Q: The target is a bacterial cytotoxic translational repressor from a toxin-antitoxin stability system, and the binder is a nanobody.

Target sequence: MPAKVPPFKLQFETIFLESYSRLKPTEQKVIDKAVRRLTTNPRHPSLAIHKAKNAEGKYAEGGNDVFIAYASKSLRVTFEYGPKPGMIAFRNCGYHETCERKI

Starting nanobody: QVQLVESGGGLVQAGGSLRLSCAASGITLNHLFTAWYRQDPGKQRALVARIFWFGVSDYDDSVKGRFTISRDNAKNTVHLQMNSLKPEDTAVYYCNAFSHRNKQYYWGQGTQVTVSS

Computed backbone of the complex, before any changes:
């Protein structure tokens, strides 16, 4: 669970950037909005953040937990907290089937 | 061919200000994250400030409140406004951009900033 902190510093995995580049411009704007909200207010109700049950993250700082946020009904962002305090590492994005298959 | 060209460096007294500029050609900066890095002799380049394509910026803790990164999409430039400069800010400053379309980082040639006491 993120504490109240200053805006998070961000890190993006290569897979996130590749998935992002395959989205249509309108879908990219939806992802942009979700990323911006995550950076400043991860408790925003539209994100509906929940923990991925069968995924293990890279960073002990975030308890090795992987989280899923809603960007829209059909689009998701996956992330973990870390590698350092006050950071978010974005893992993947896209349609929920594809994003969850490669969480 | 993609080029990033830095300008605005120079010699300034402590407490002074400089504005660095990075002009891009062959690539549009508004679809990238762009950054300013610094390099001290014999060290790896270190992030100073970064602006993401969606408008969020982040900063190294040592420059927060003194430096501001901004992007001018019309001129395809990124700027670093450096206020309240300290001798410790002396370094070569580099503009950096990542293109997810080209899957490649681009670097400028660097501009020297020297802050005298």
């Amino acid at each position: 669970m993120p504490a109240k902190v200053p805006p998070f510093k961000l890190q993006f995995e290569t897979i996130f950037l590749e998935s992002y580049s395959r989205l249509k411009p309108t879908e990219q704007k939806v992802i942009d909005k979700a990323v911006r909200r995550l950076t400043t207010n991860p408790r925003h109700p539209s994100l509906a953040i929940h923990k991925a049950k069968n995924a293990e993250g890279k960073y002990a700082e975030g308890g090795n937990d992987v989280f899923i946020a809603y960007a829209s009904k059909s689009l998701r962002v996956t992330f973990e907290y870390g590698p350092k305090p006050g950071m978010i590492a974005f893992r993947n994005c896209g349609y929920h089937e594809t994003c969850e298959r490669k969480i | 061919q993609v080029q990033l060209v830095e300008s605005g460096g120079g010699l300034v007294q402590a407490g002074g200000s400089l504005r660095l500029s990075c002009a891009a050609s062959g690539i549009t900066l508004n679809h990238l994250f762009t950054a300013w890095y610094r390099q001290d002799p014999g060290k790896q380049r270190a992030l100073v400030a970064r602006i993401f394509w969606f408008g969020v910026s982040d900063y190294d803790d040592s420059v927060k409140g003194r430096f501001t990164i901004s992007r001018d999409n019309a001129k395809n430039t990124v700027h670093l406004q450096m206020n309240s400069l300290k001798p410790e800010d002396t370094a070569v400053y580099y503009c950096n951009a990542f293109s997810h379309r080209n899957k490649q980082y681009y670097w400028g040639q660097g501009t020297q900033v020297t802050v005298s006491s």

Where do they meet?

A: The site spans the target's strand residues K9, L10 and F12 and helical residues T14, F16, L17, E18, Y20, S21, D32, V35, R36 and T39. Numbering runs sequentially along each chain, without an antibody scheme. All structures and binding effects here are computed estimates, untested by experiment.

Q: The first mutant changes the nanobody's W to F at position 53 and Y to F at 59, both in CDR2, and K to E at 103 in CDR3. What happens?

A: It comes out far behind in the prediction, with no reliable pose. W53 packs against the target's F12, L17 and Y20 and hydrogen-bonds to Y20 and D32, which phenylalanine's side chain cannot do. Y59 bonds to target K9 through its backbone, which phenylalanine retains. Position 103 touches the target's E18, so a glutamate might be repelled. The starting design remains the baseline.

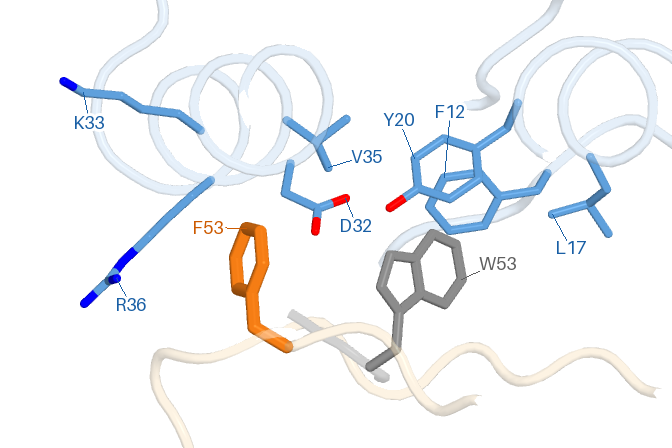
W to F at 53 near target F12, L17, Y20 and D32, with the old side chain gray, the new one orange and target residues blue. Each close-up shows one of several predicted models, with close polar atoms joined by dashes; the description keeps to bonds found in a majority of the models.

Q: What about H to I at position 100, in CDR3?

A: This is predicted to be beneficial and becomes the baseline. Histidine rests against the target's S21, whereas isoleucine reaches L17, plausibly a better partner for a nonpolar side chain. A like-charge approach between framework K64 and target K9 also disappears.

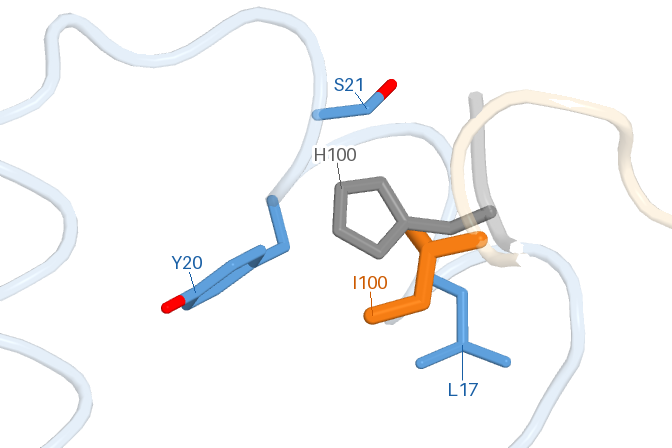
H to I at 100, with target L17, Y20 and S21.

Q: And W to I at 53, with F to Y at 98 in CDR3?

A: The mutant is far less likely to bind, by the model, and its placement is uncertain. Isoleucine lacks tryptophan's broad ring and hydrogen-bond donor, while tyrosine adds a hydroxyl where F98 meets the target's nonpolar L17. Either could hurt, and neither is kept.

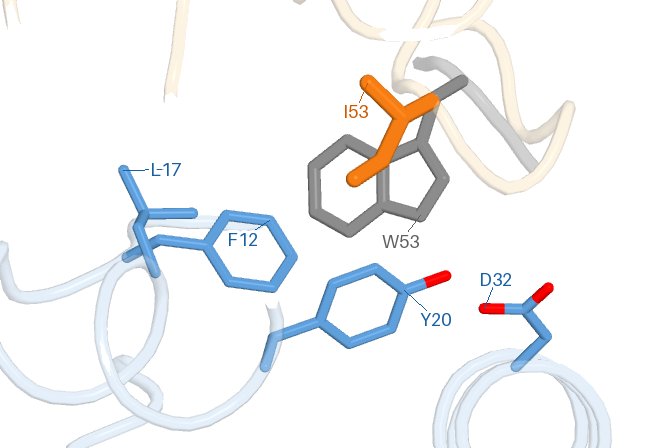
W to I at 53, with target F12, L17, Y20 and D32.

Q: How do R to V at 50 and W to R at 53 fare, both in CDR2?

A: They score far below the baseline and yield no dependable pose. Valine cannot make R50's hydrogen bond to the backbone of target L10. Arginine at 53 could in principle pair with the target's D32, but its charge probably suits F12 and L17 poorly.

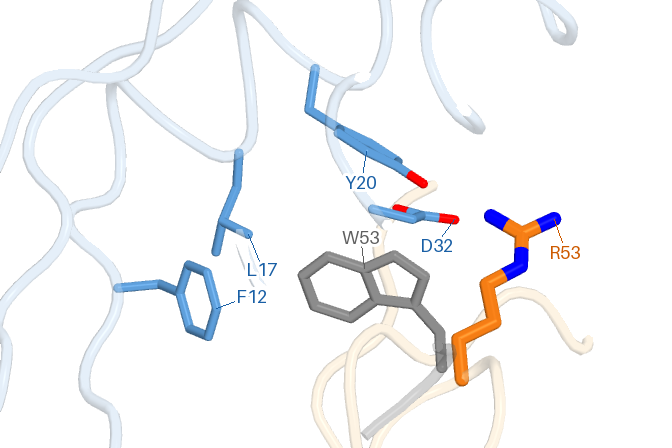
W to R at 53, overlaid on the earlier pose, with target F12, L17, Y20 and D32.

Q: Next is F to I at 54 in CDR2, with K to M at 103.

A: The pair comes out ahead in the prediction, and both carry forward. F54 touches the target's L10, F12, D32 and V35. I54 gives up L10 and F12, packs against D32, V35 and R36, and keeps the backbone hydrogen bond to R36, while the nanobody's V56 now meets L10. M103 retains lysine's contact with target E18 and adds L17.

Closer nonpolar packing may outweigh what is lost: R50's bond to target L10, and Y59's backbone bond and framework D61's salt bridge to target K9. The credit cannot be divided between the mutations.

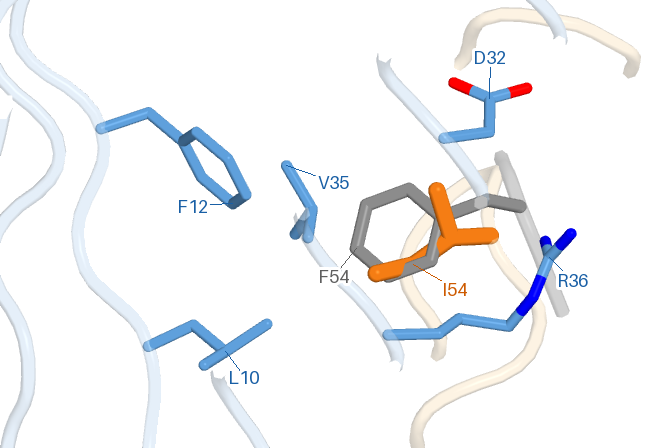
F to I at 54, with target L10, F12, D32, V35 and R36.

Q: What do V to I at 56 and D to N at 58 do in CDR2?

A: Together they are predicted to be neutral, so the baseline stands. The larger I56 adds the target's R36 to valine's contacts with L10 and T39. N58 still touches target K9 but trades aspartate's salt bridge for a hydrogen bond to the L10 backbone. Y59 and D61 regain their bonds to K9. The gains and losses seem to cancel.

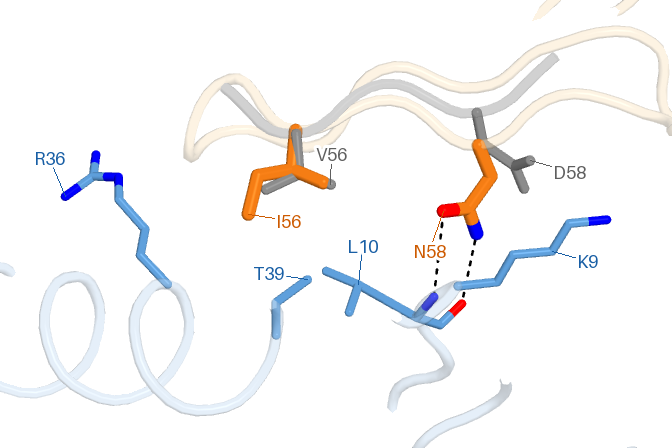
V to I at 56 and D to N at 58, with target K9, L10, R36 and T39.

Q: Suppose V to I at 56 comes with S to N at 99, in CDR3.

A: That scores below the baseline and is dropped. I56 again reaches the target's L10, R36 and T39, and neither residue at 99 makes a lasting target contact. The contacts do not explain the decline.

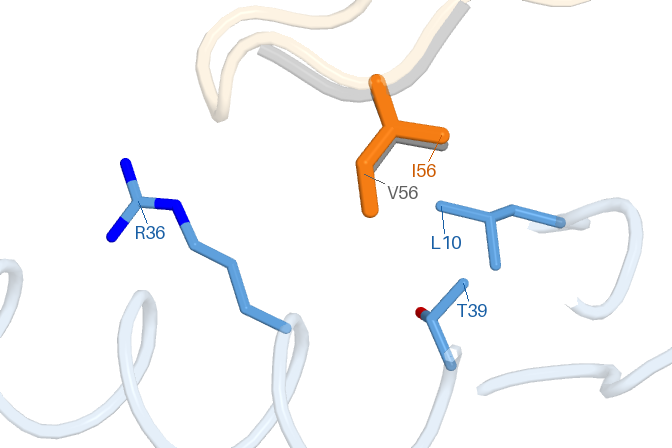
V to I at 56, with target L10, R36 and T39.

Q: And V to I at 56, S to P at 57 and D to N at 58, all in CDR2?

A: The prediction puts this about level with the baseline, which stays. I56 and N58 repeat their earlier contacts, and Y59 and D61 again engage target K9. Position 57 stays clear of the target either way. Since the pair alone is also neutral, proline seems tolerated without helping.

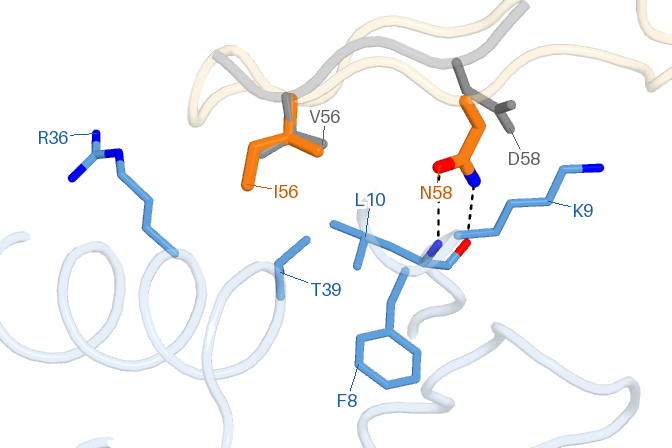
V to I at 56 and D to N at 58, with target F8, K9, L10, R36 and T39.

Q: What about F to M at 33 in CDR1, F to E at 52 in CDR2, and F to L at 98?

A: The set is predicted to be strongly deleterious, leaving no trustworthy pose. The three original rings cover a nonpolar patch of the target: F33 on F12 and L17, F52 on L10 and F12, and F98 on L17. Burying glutamate there looks costly, though it is not tested separately.

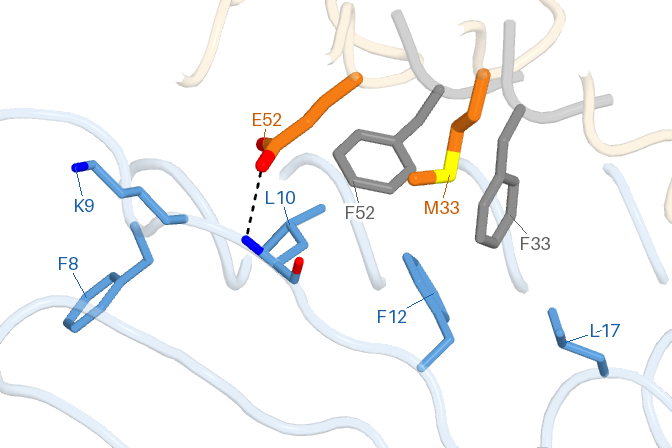
F to E at 52 and F to M at 33, with target F8, K9, L10, F12 and L17.

Q: Now take L to N at 32 in CDR1, with V to I at 56 and D to N at 58.

A: This mutant is more likely to bind, by the model, and all three mutations enter the baseline. As before, I56 adds target R36, N58 bonds to the L10 backbone, and Y59 and D61 engage K9. That pair alone is neutral, so the nanobody's N32 makes the difference in this setting. Neither leucine nor asparagine there touches the target steadily, so an indirect effect on the loop is only a guess.

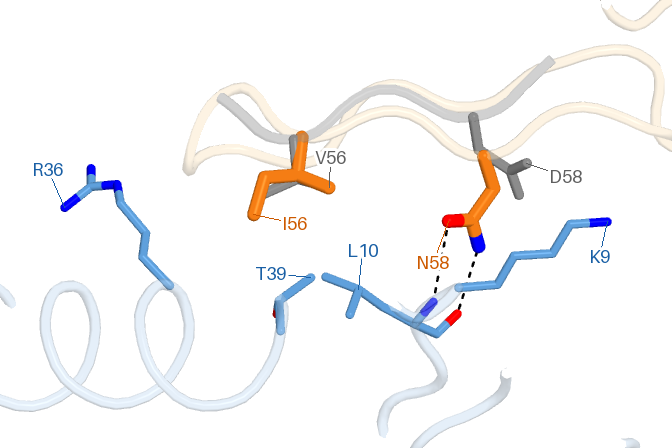
V to I at 56 and D to N at 58, with target K9, L10, R36 and T39.

Q: How does F to G at 33 fare with I to L at 54?

A: It falls far behind in the prediction, with no settled position on the target. Glycine removes the side chain touching target L17 and may loosen CDR1. Leucine branches differently from isoleucine and might fit the target's D32, V35 and R36 less well. Their effects cannot be separated.

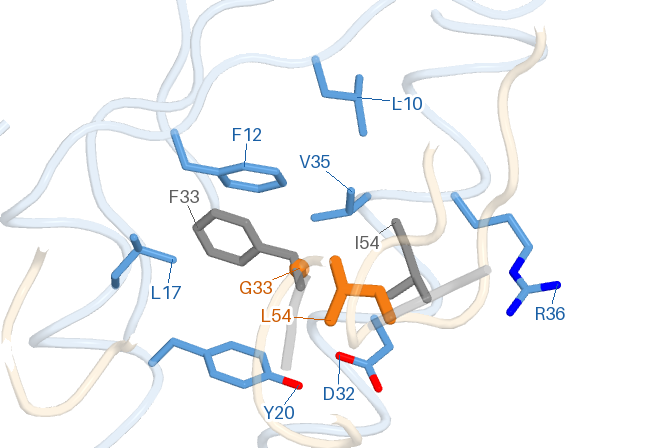
I to L at 54 and F to G at 33, with target L10, F12, L17, Y20, D32, V35 and R36.

Q: And F to Q at 33, with F to S at 98?

A: These are predicted to be deleterious and are not kept. Both phenylalanines lean on the target's L17. Q33 only grazes F12 and L17, S98 has no consistent contact, and M103 loses target E18. Polar replacements appear to leave the patch poorly covered.

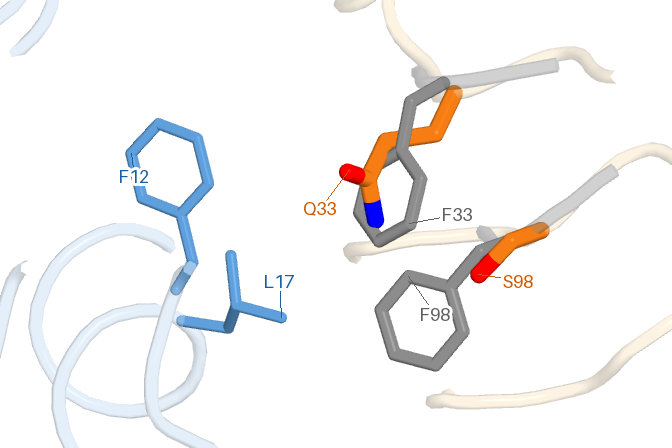
F to Q at 33 and F to S at 98, with target F12 and L17.

Q: What happens with F to Y at 52, W to Y at 53 and I to T at 54?

A: The mutant scores far below the baseline, and no pose is credible. F52 sits against the target's L10 and F12, W53 by now touches F16 as well, and I54 meets V35 and its neighbors. Each replacement introduces a hydroxyl, and those at 53 and 54 also shrink the side chain, which may undermine the packing.

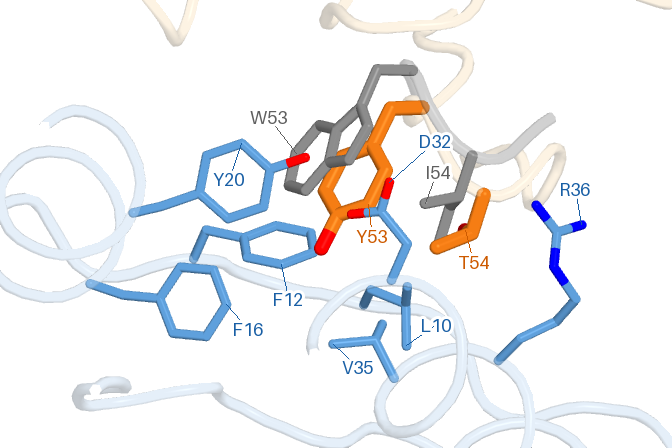
W to Y at 53 and I to T at 54, with target L10, F12, F16, Y20, D32, V35 and R36.

Q: What of F to I at 33, with R to K at 101 in CDR3?

A: They come out ahead in the prediction and form the new baseline. I33 keeps the contact with target L17, so an aromatic ring is apparently unnecessary there. K101 brushes the target's S21, where arginine has no steady contact. These small differences do not clearly account for the gain.

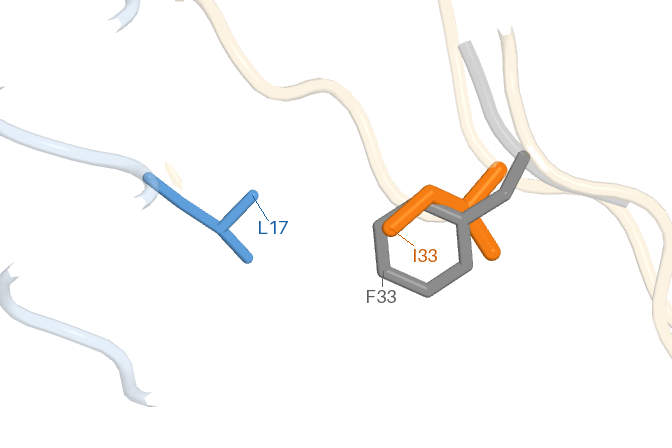
F to I at 33, with target L17.

Q: And F to Y at 52, N to V at 58, and Y to H at 105 in CDR3?

A: By the model, this is less likely to bind, so the baseline holds. Y52 keeps the packing on target L10 and F12 and adds a hydrogen bond to the L10 backbone. V58 still touches target K9 but loses asparagine's bond to L10. Y59's bond to K9 also goes, and K64's like charge moves near it. Position 105 stays off the interface. Weaker pairing along the target's strand may be responsible.

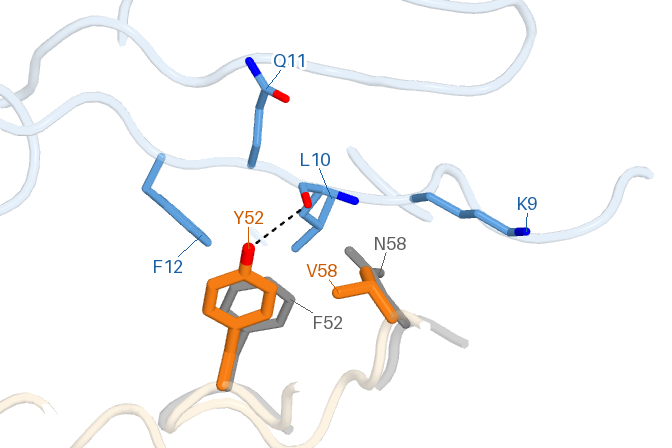
F to Y at 52 and N to V at 58, with target K9, L10, Q11 and F12.

Q: How about F to R at 52, I to N at 54 and Y to L at 59?

A: The prediction places it far behind, without a convincing pose. Arginine puts charge where F52 meets the target's L10 and F12, and asparagine brings a polar group toward V35. Leucine could keep Y59's backbone bond to target K9, so the first two seem likelier causes.

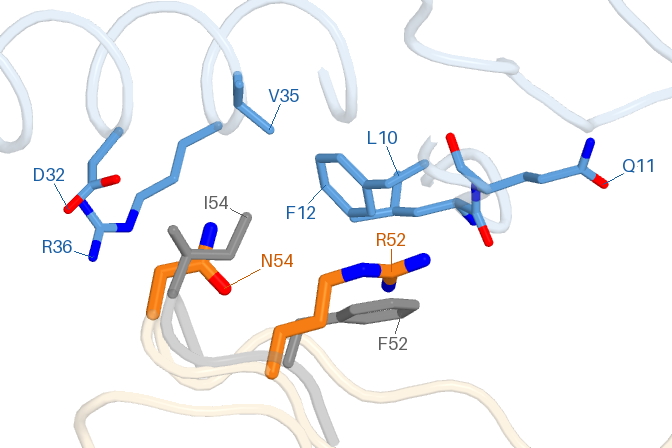
F to R at 52 and I to N at 54, overlaid on the earlier pose, with target L10, F12, V35 and R36.

Q: Which design is best overall?

A: The one that adds I33 and K101 to the earlier N32, I54, I56, N58, I100 and M103. It scores far above the starting nanobody, with a confidently predicted interface.

Final sequence: QVQLVESGGGLVQAGGSLRLSCAASGITLNHNITAWYRQDPGKQRALVARIFWIGISNYDDSVKGRFTISRDNAKNTVHLQMNSLKPEDTAVYYCNAFSIKNMQYYWGQGTQVTVSS

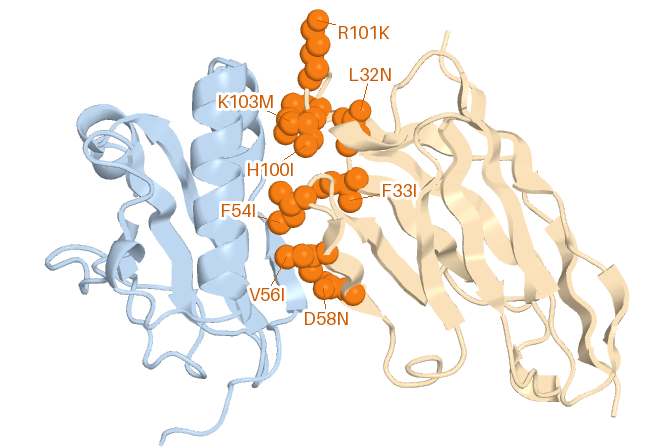
The final complex, with the target pale blue, the nanobody pale orange and side chains that differ from the start as orange spheres.

Q: What does this target want from a binder?

A: The predictions favor nonpolar cover for the target's L10, F12 and L17, edged with hydrogen bonds. At the center, the nanobody's W53 combines broad packing with bonds to target Y20 and D32. Every mutant replacing it falls far behind in the prediction, though always alongside other mutations.

Around it, the model favors F52 against target L10 and F12, and isoleucines at 54 and 56 toward V35, R36 and T39. The nanobody's I33, F98, I100 and M103 surround target L17. Along the strand, N58's amide, Y59's backbone and D61's negative charge suit target L10 and K9. Off the interface, the nanobody's polar N32 is also favored.

The predictions argue against combinations that replace W53, put charge at 52, make 33, 54 or 98 polar, or strip the side chain from 33.